# Reshaping a minibinder for a Nocardia nitroreductase

The binder covers a patch of helices and loops on a nitroreductase domain-containing protein from Nocardia terpenica. Prolines, valine and isoleucine form a nonpolar center, bordered by charged side chains. The binder, 94 residues long, meets it mainly with its first two helices.

Target: MSDSQAVDDFAAVDAAVATLRSVRHFLPNPVPRVIIEQAVDVARWTGSARNRQPWRFVAVTDPRLRAGLSRLGDYAQLLGRAPLVLVLLSQDNGYTDTEFDLGRIAQSICLVVHDRGLGTCLTTLHPDENVREAAELLGVPDGWLPRHAIALGYTDADNHRSPTAVPRGRLPVSELLTWVP

Starting binder: SSEEEQRRNEEKMRRKKELIQLDVEEDPSSAVPIARVARKQARKGRYSENNEEIFEAILKALEEIEKDPDPERRKAAREARKVVEEIRREVRRR

Predicted structure:
């Protein structure tokens, strides 16, 4: 009985955080809308400065729109290859906190969908000219900026073990953390 | 309040059923990952759902596609239903 309960607890917070990885290759299977709406329903509880909630989301499945977005950042090409792109809109409000808050909710979304079997990769749309083009492409209302997008999809466990220039691993705690008495 | 929380939960369930219908109608194979999420959520407990309602919504959507004039869609729906029913049986045993 206890072994069954331990097996059933696949979504422990530590495990989700420690195993989340960017996935850059996706199966063509559609991502169910219900899973995305559930993920946003969880992620909307993410804290933000002064509870400003300076985020909105645009879910894009149309291949033409995804291809258009794929050209709008140095590392955005994978957006054309994922079955779903979730574009993150940051409020154009002049606060330096805003993009930090966007990072918080982006990570929340990635963790929640990871728990549901989806792979993700967060990308940046840039420079500002490309951000404006993305806003036009998606009909983004004034006051919002589409600076980031998450590619989402299902993966097979082994589809990309190719070498990459991006370093792997993580720095040790002794290098990351300093105590100040 | 308890009444306000209950209304919110009922609205969320109605929305889930609507989306399940749309997702499964678009691609019957979507029924499987939806059922797997429902199984996983049933094990956690904190955000309780009526899992039977979820499985019923999935199976109802598949049943309609099993009548579809497209034989490939009928086949996909039958295959998905087999997997979803097995997942449902696993949840019921717990």
């Amino acid at each position: 009985m206890s072994d069954s309960q331990a097996v059933d607890d696949f979504a422990a917070v530590d495990a989700a955080v420690a195993t989340l990885r960017s996935v850059r290759h996706f199966l063509p299977n559609p991502v169910p809308r219900v899973i995305i709406e559930q993920a946003v329903d969880v992620a909307r509880w993410t804290g933000s400065a002064r509870n400003r909630q300076p985020w909105r989301f645009v879910a894009v499945t149309d291949p033409r729109l995804r291809a258009g977005l794929s050209r709008l950042g140095d590392y955005a090409q994978l957006l054309g290859r994922a079955p779903l792109v979730l574009v993150l809109l940051s409020q154009d409000n002049g606060y330096t906190d805003t993009e930090f808050d966007l990072g918080r909710i982006a990570q929340s979304i990635c963790l929640v969908v990871h728990d549901r079997g989806l792979g993700t990769c967060l990308t940046t749309l840039h420079p500002d000219e490309n951000v404006r083009e993305a806003a036009e492409l998606l009909g983004v209302p004034d006051g919002w900026l589409p600076r980031h997008a998450i590619a989402l999809g299902y993966t097979d466990a082994d589809n990309h073990r190719s070498p990459t220039a991006v370093p792997r691993g993580r720095l040790p705690v002794s290098e990351l953390l300093t105590w100040v008495p | 309040s308890s009444e306000e929380e209950q209304r919110r939960n009922e609205e969320k369930m109605r929305r889930k059923k609507e989306l399940i219908q749309l997702d499964v109608e678009e691609d019957p194979s979507s029924a499987v990952p939806i059922a797997r999420v429902a199984r996983k959520q049933a094990r956690k407990g904190r955000y309780s759902e009526n899992n039977e309602e979820i499985f019923e919504a999935i199976l109802k959507a598949l049943e309609e596609i099993e009548k579809d004039p497209d034989p490939e869609r009928r086949k996909a729906a039958r295959e998905a239903r087999k997997v979803v029913e097995e997942i449902r049986r696993e949840v019921r045993r717990r």

Every structure and binding effect here comes from a prediction model, not from measurement. Each variant is compared with the parent sequence, meaning the best design so far. Changes are always in the binder.

## E26G, S30A, I34N

E26 forms a salt bridge with target R33, S30 grazes target P30 and P32, and I34 rests on P32 and V34. What follows from E26G, S30A and I34N?

Computed binding goes down sharply. The pose shifts and the R33 bridge from position 26 disappears. A30 meets P30, but N34 keeps only P32, and its polar amide probably suits this nonpolar spot poorly.

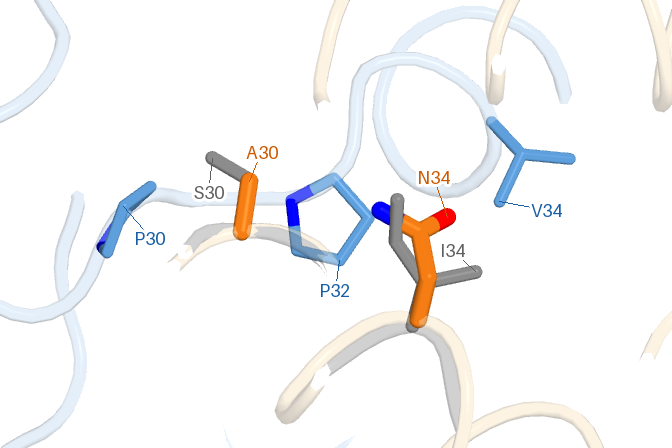
I34N and S30A near target P30, P32 and V34, with the old binder laid onto the new pose, old side chains gray, new ones orange and target residues blue. The close-ups each come from a single predicted structure, whose polar contacts are dashed; the text counts only contacts that most of the models share.

## L22K, P33I, R43Q, K44G

L22 brushes target R33, P33 lies against target Y154, R43 has no lasting partner, and K44 pairs with target D115. How do L22K, P33I, R43Q and K44G fare?

The variant is predicted to bind far more weakly. I33 still meets Y154, but G44 loses the salt bridge and may also loosen helix 2.

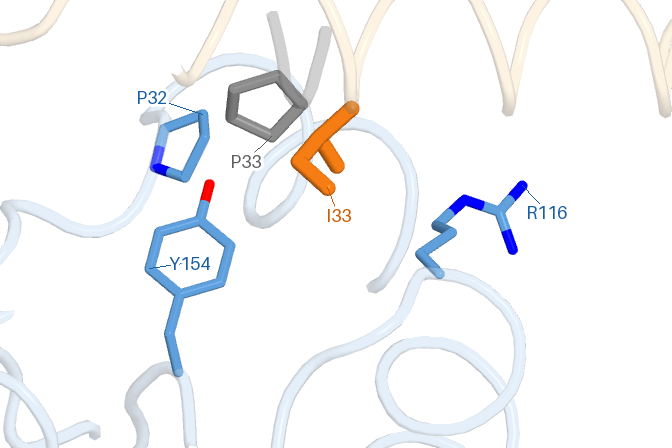
P33I beside target P32, R116 and Y154.

## K16I, D23R, I34M

K16 and I34 both touch target V34. D23 sits against target P32 and R33, hydrogen-bonds to the backbone of R33 and V34, and pairs with R33's charge. What do K16I, D23R and I34M do?

They are expected to reduce affinity greatly, and no reliable pose emerges. Arginine at 23 plausibly repels R33 and cannot accept the backbone hydrogen bonds.

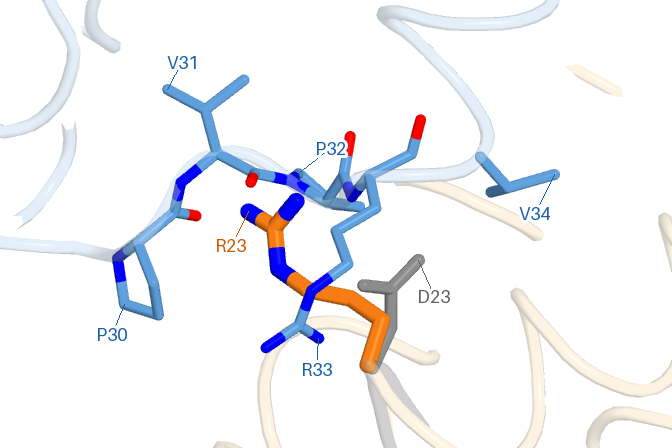
D23R near target P32, R33 and V34, overlaid on the parent's pose.

## R15K, S30Y, I34T, K40S

R15 pairs with target E37, while S30 and I34 border target P32. K40 holds target D115 by a salt bridge and a backbone hydrogen bond. What comes of R15K, S30Y, I34T and K40S?

Computed binding falls steeply, leaving the binder's placement uncertain. Serine is probably too short to reach D115, and threonine offers less nonpolar surface than isoleucine.

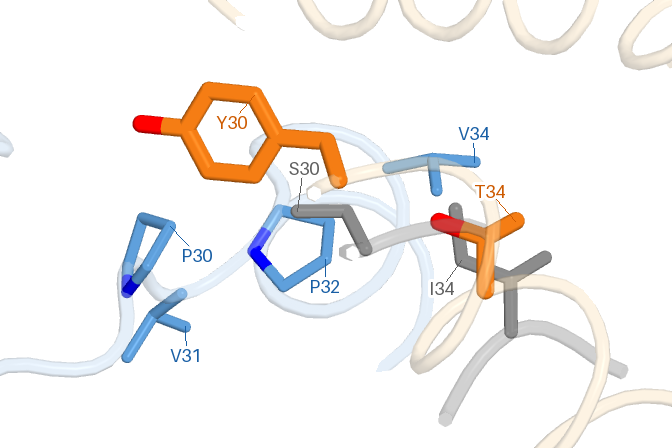
S30Y and I34T beside target P30, P32 and V34.

## R15E, L19K, I20V, K40F

R15 and K40 pair with target E37 and D115. L19 covers target R33, V34 and E37, and I20 touches V34. Where do R15E, L19K, I20V and K40F lead?

This variant is far inferior by the score, with no dependable pose. Likely causes include an acid facing E37 and an uncharged ring facing D115.

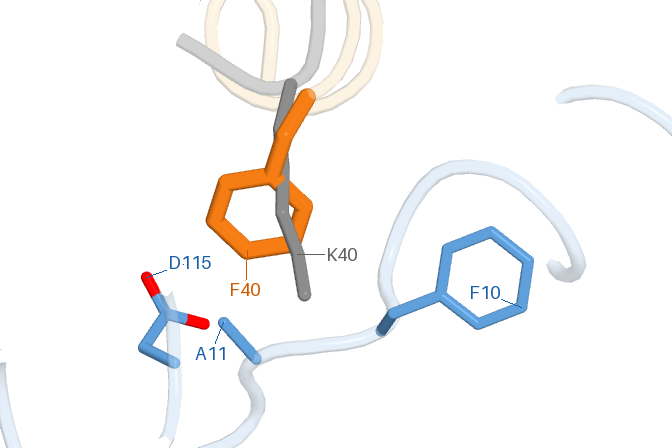
K40F near target F10, A11 and D115, overlaid on the parent's pose.

## K12I, R15G, S29D, E49R

K12 pairs with target D41 but lies near positively charged target R44, and R15 pairs with E37. S29 skims target N29, while E49 has no steady contact. What about K12I, R15G, S29D and E49R?

They are predicted to diminish binding severely, and the model finds no convincing placement. Removing helix 1's positive partners for E37 and D41 may be responsible.

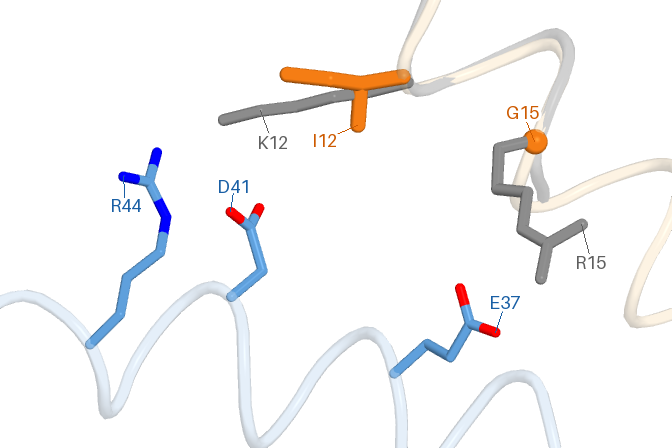
K12I and R15G near target E37, D41 and R44, overlaid on the parent's pose.

## K16Y, L22E, I65A

K16 leans on target V34, L22 grazes target R33, and I65 in helix 3 has no regular target contact. How does binding respond to K16Y, L22E and I65A?

The variant is predicted to bind more tightly and becomes the parent sequence. Y16 spans V34 and Q38, E22 still only grazes R33, and K12 is no longer close to target R44. The ring's broader coverage may help, though no change is tested alone.

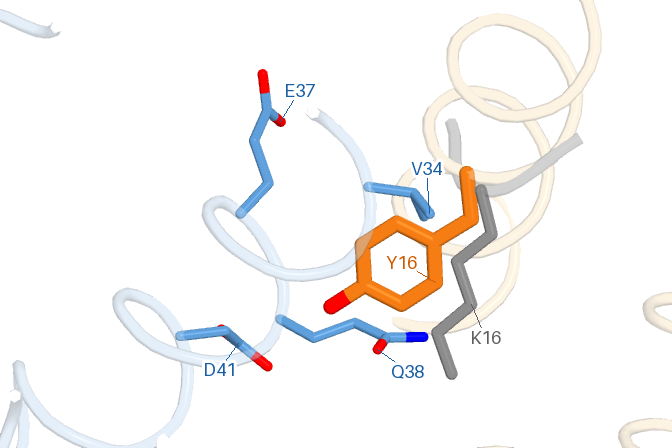
K16Y beside target V34, E37, Q38 and D41.

## Y16N, D23F, D27M

Y16 covers target V34 and Q38, D23 bonds to target R33 and V34, and loop residue D27 touches target P30. What happens with Y16N, D23F and D27M?

Computed binding plunges, and no trustworthy pose remains. Phenylalanine cannot make aspartate's polar bonds, and asparagine probably covers less than tyrosine.

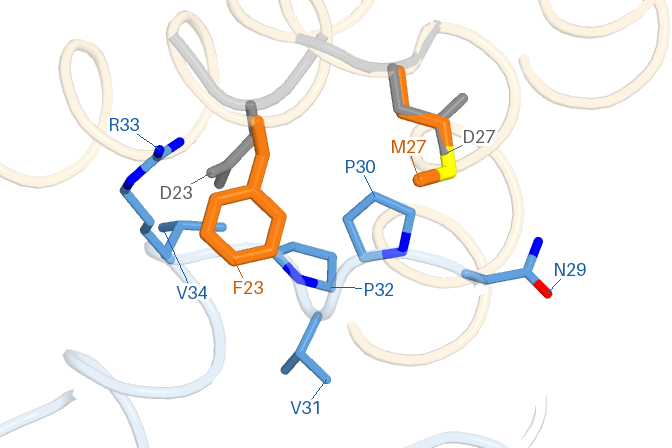
D23F and D27M near target P30, P32, R33 and V34, overlaid on the parent's pose.

## S30L, K44R, R46Y, F55L

S30 lightly touches target P30 and P32. In this parent, K44, R46 and F55 have no lasting target partners. What results from S30L, K44R, R46Y and F55L?

These changes are expected to enhance affinity, and all are carried forward. L30 settles against both prolines and R44 forms a salt bridge with target D115, either of which could explain the gain. Y46 and L55 make no steady contact. Y16 also reaches target E37, while D27 loosens from P30.

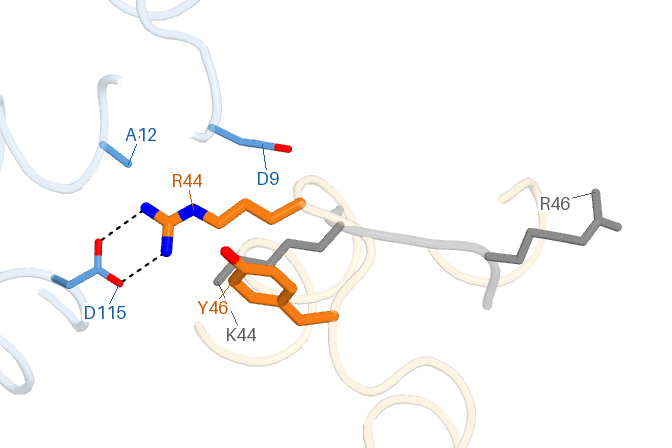
K44R and R46Y near target D9, A12 and D115.

## D23A, K40R, R44K

D23 bonds to target R33 and V34, while K40 and R44 share target D115. How do D23A, K40R and R44K compare?

Predicted binding is much weaker, with the pose unresolved. Both basic positions keep their charge, so the lost carboxylate at 23 is the leading suspect, though side-chain shape near D115 may matter too.

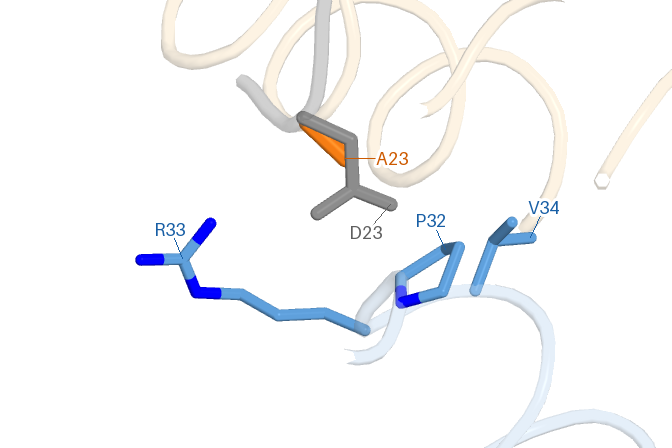
D23A near target P32, R33 and V34, overlaid on the parent's pose.

## R15L, E26L, I34L, V37A

R15 and E26 pair with target E37 and R33. I34 lies on target P32 and V34, and V37 on target I35 and R116. What do R15L, E26L, I34L and V37A bring?

They are predicted to diminish binding greatly. L26 meets target P30 and L34 adds I35, but A37 loses I35 and both salt bridges vanish. The new nonpolar contacts apparently fail to compensate.

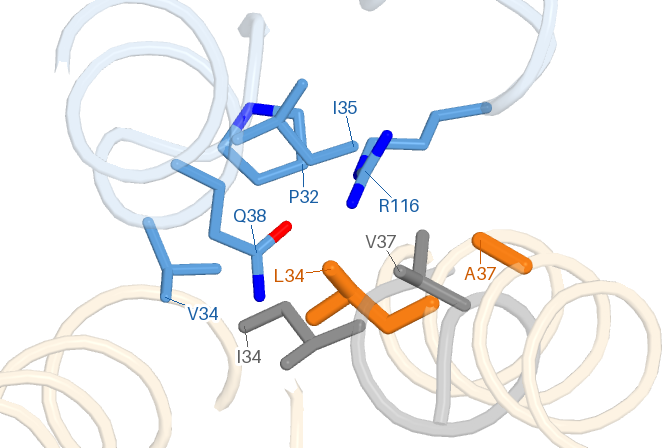
I34L and V37A beside target P32, V34, I35 and R116.

## R15A, L19P, E26V, L30V

R15 and E26 pair with target E37 and R33, L19 touches target V34 and E37, and L30 covers target P30 and P32. What follows from R15A, L19P, E26V and L30V?

The variant is far inferior by the score and cannot be placed with confidence. Proline probably disrupts helix 1, adding to the removal of both charges.

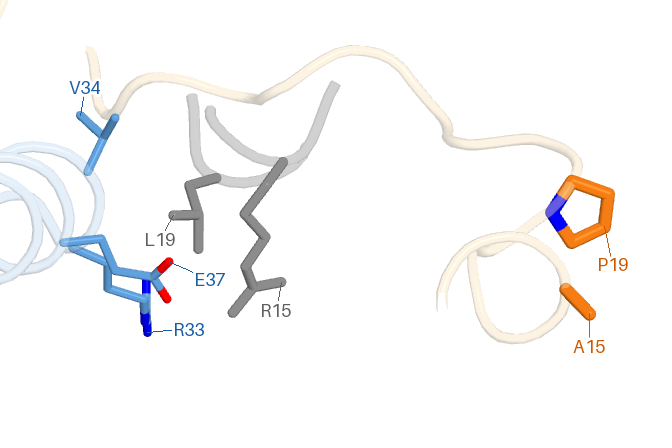
L19P and R15A near target R33, V34 and E37, overlaid on the parent's pose.

## E26D, L30F, R44Y

E26 pairs with target R33, L30 rests on target P30 and P32, and R44 pairs with target D115. How do E26D, L30F and R44Y fare?

Computed binding goes down a long way. D26 and F30 keep their partners, while Y44 trades its salt bridge for contact with target A12. That lost charge pair is the most visible explanation.

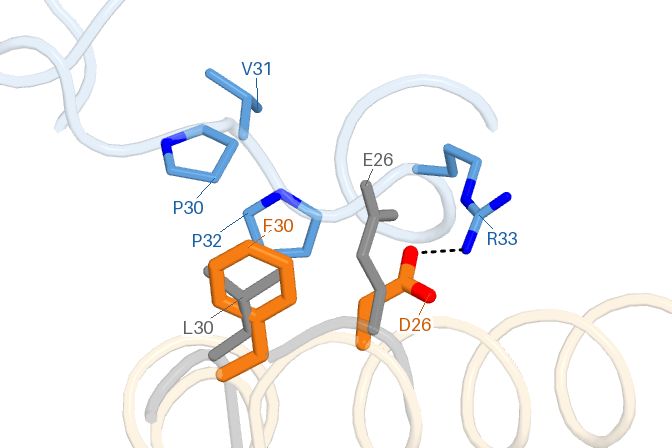
L30F and E26D beside target P30, P32 and R33.

## L19E, I20E, D23Q

L19 and I20 flank target V34, next to D23's bonds with target R33 and V34. What is the effect of L19E, I20E and D23Q?

A large reduction in affinity is expected, and no credible pose appears. Charged glutamates probably sit badly against valine, and glutamine cannot form a salt bridge with R33.

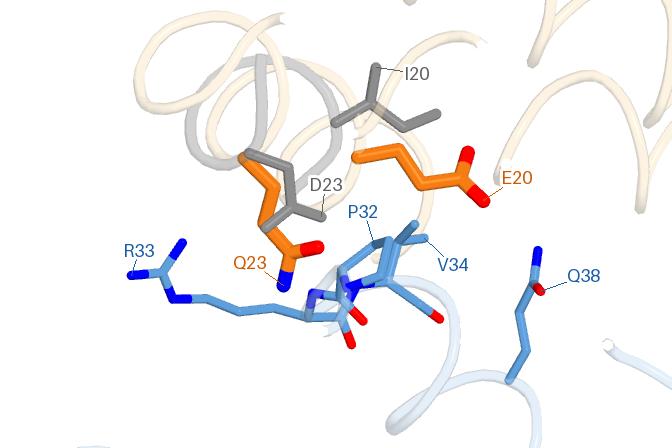
D23Q and I20E near target P32, R33, V34 and Q38, overlaid on the parent's pose.

## K12P, P33F, K40R

K12 pairs with target D41, P33 now only skims target P32, I35 and Y154, and K40 holds target D115. Where do K12P, P33F and K40R lead?

The variant is predicted to bind much more weakly, with its position in doubt. Proline removes a charge and may bend helix 1, and arginine may not reproduce lysine's fit at D115.

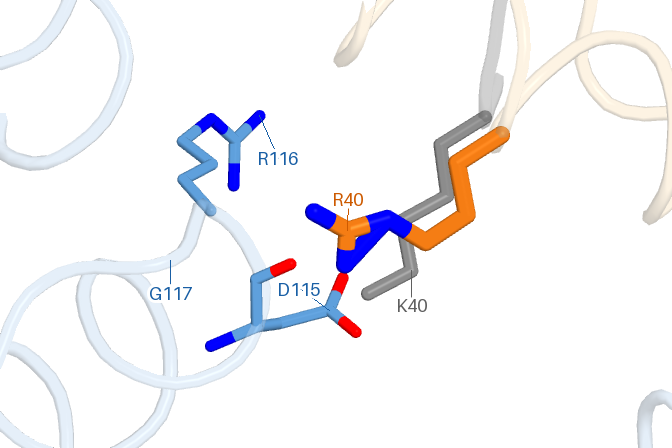
K40R near target D115, R116 and G117, overlaid on the parent's pose.

## Y16E, E22D, D23E, D27Q

Y16 spans target V34, E37 and Q38, and D23 bonds to target R33 and V34. E22 and D27 brush target R33 and P30, respectively. What comes of Y16E, E22D, D23E and D27Q?

Computed binding drops heavily. E23 retains aspartate's contacts, Q27 meets P30, and E16 touches V34 and hydrogen-bonds to Q38. However, position 16 loses E37, E26 loses R33, and V37 loses target I35. Glutamate may be repelled by E37, or its extra length at 23 may displace neighbors.

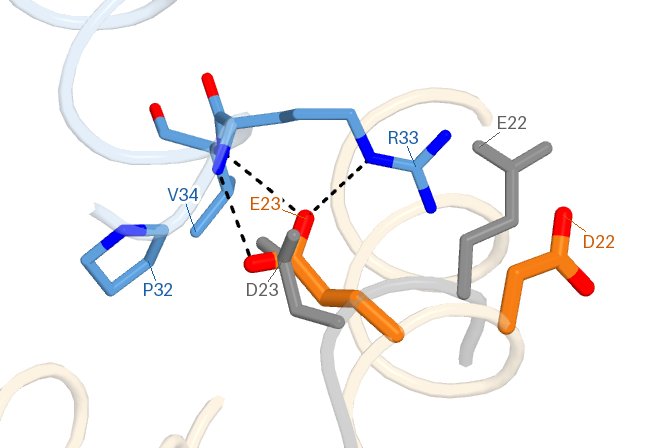
D23E and E22D beside target P32, R33 and V34.

## What this target wants

The best design carries K16Y, L22E, S30L, K44R, R46Y, F55L and I65A. It is predicted to bind far more tightly than the starting binder, with a confidently modelled interface.

Final binder: SSEEEQRRNEEKMRRYKELIQEDVEEDPSLAVPIARVARKQARRGYYSENNEEILEAILKALEEAEKDPDPERRKAAREARKVVEEIRREVRRR

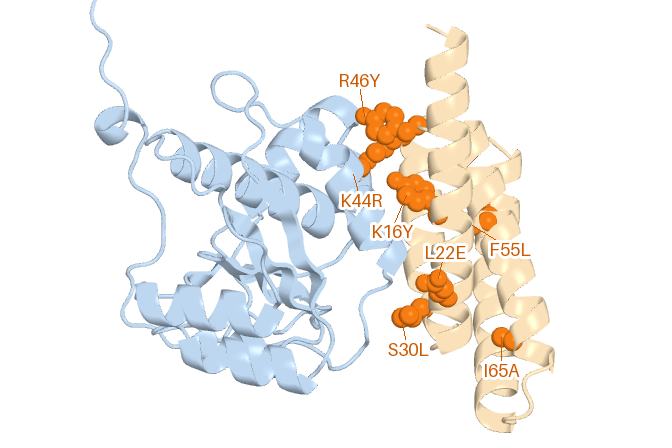
The final complex, with the target pale blue, the binder pale orange and side chains that differ from the start as orange spheres.

Because changes always come in groups, each position's role is an inference. The predictions favor nonpolar coverage of the center: binder L19 and I20 on target V34, L30 and I34 around P32, and V37 on I35 and R116. Tyrosine at 16 extends that coverage to target E37 and Q38.

Around the center, they favor complementary charges. Binder D23 engages target R33 and the adjoining backbone, with E26 also pairing with R33. Binder K12 and R15 meet target D41 and E37, while K40 and R44 meet D115.

They disfavor stripping or reversing those charges, putting polar side chains at 19, 20 or 34, and introducing proline into helix 1. Even conservative swaps deserve caution, since every variant that alters R15, D23, E26, I34 or K40 is predicted to bind far more weakly.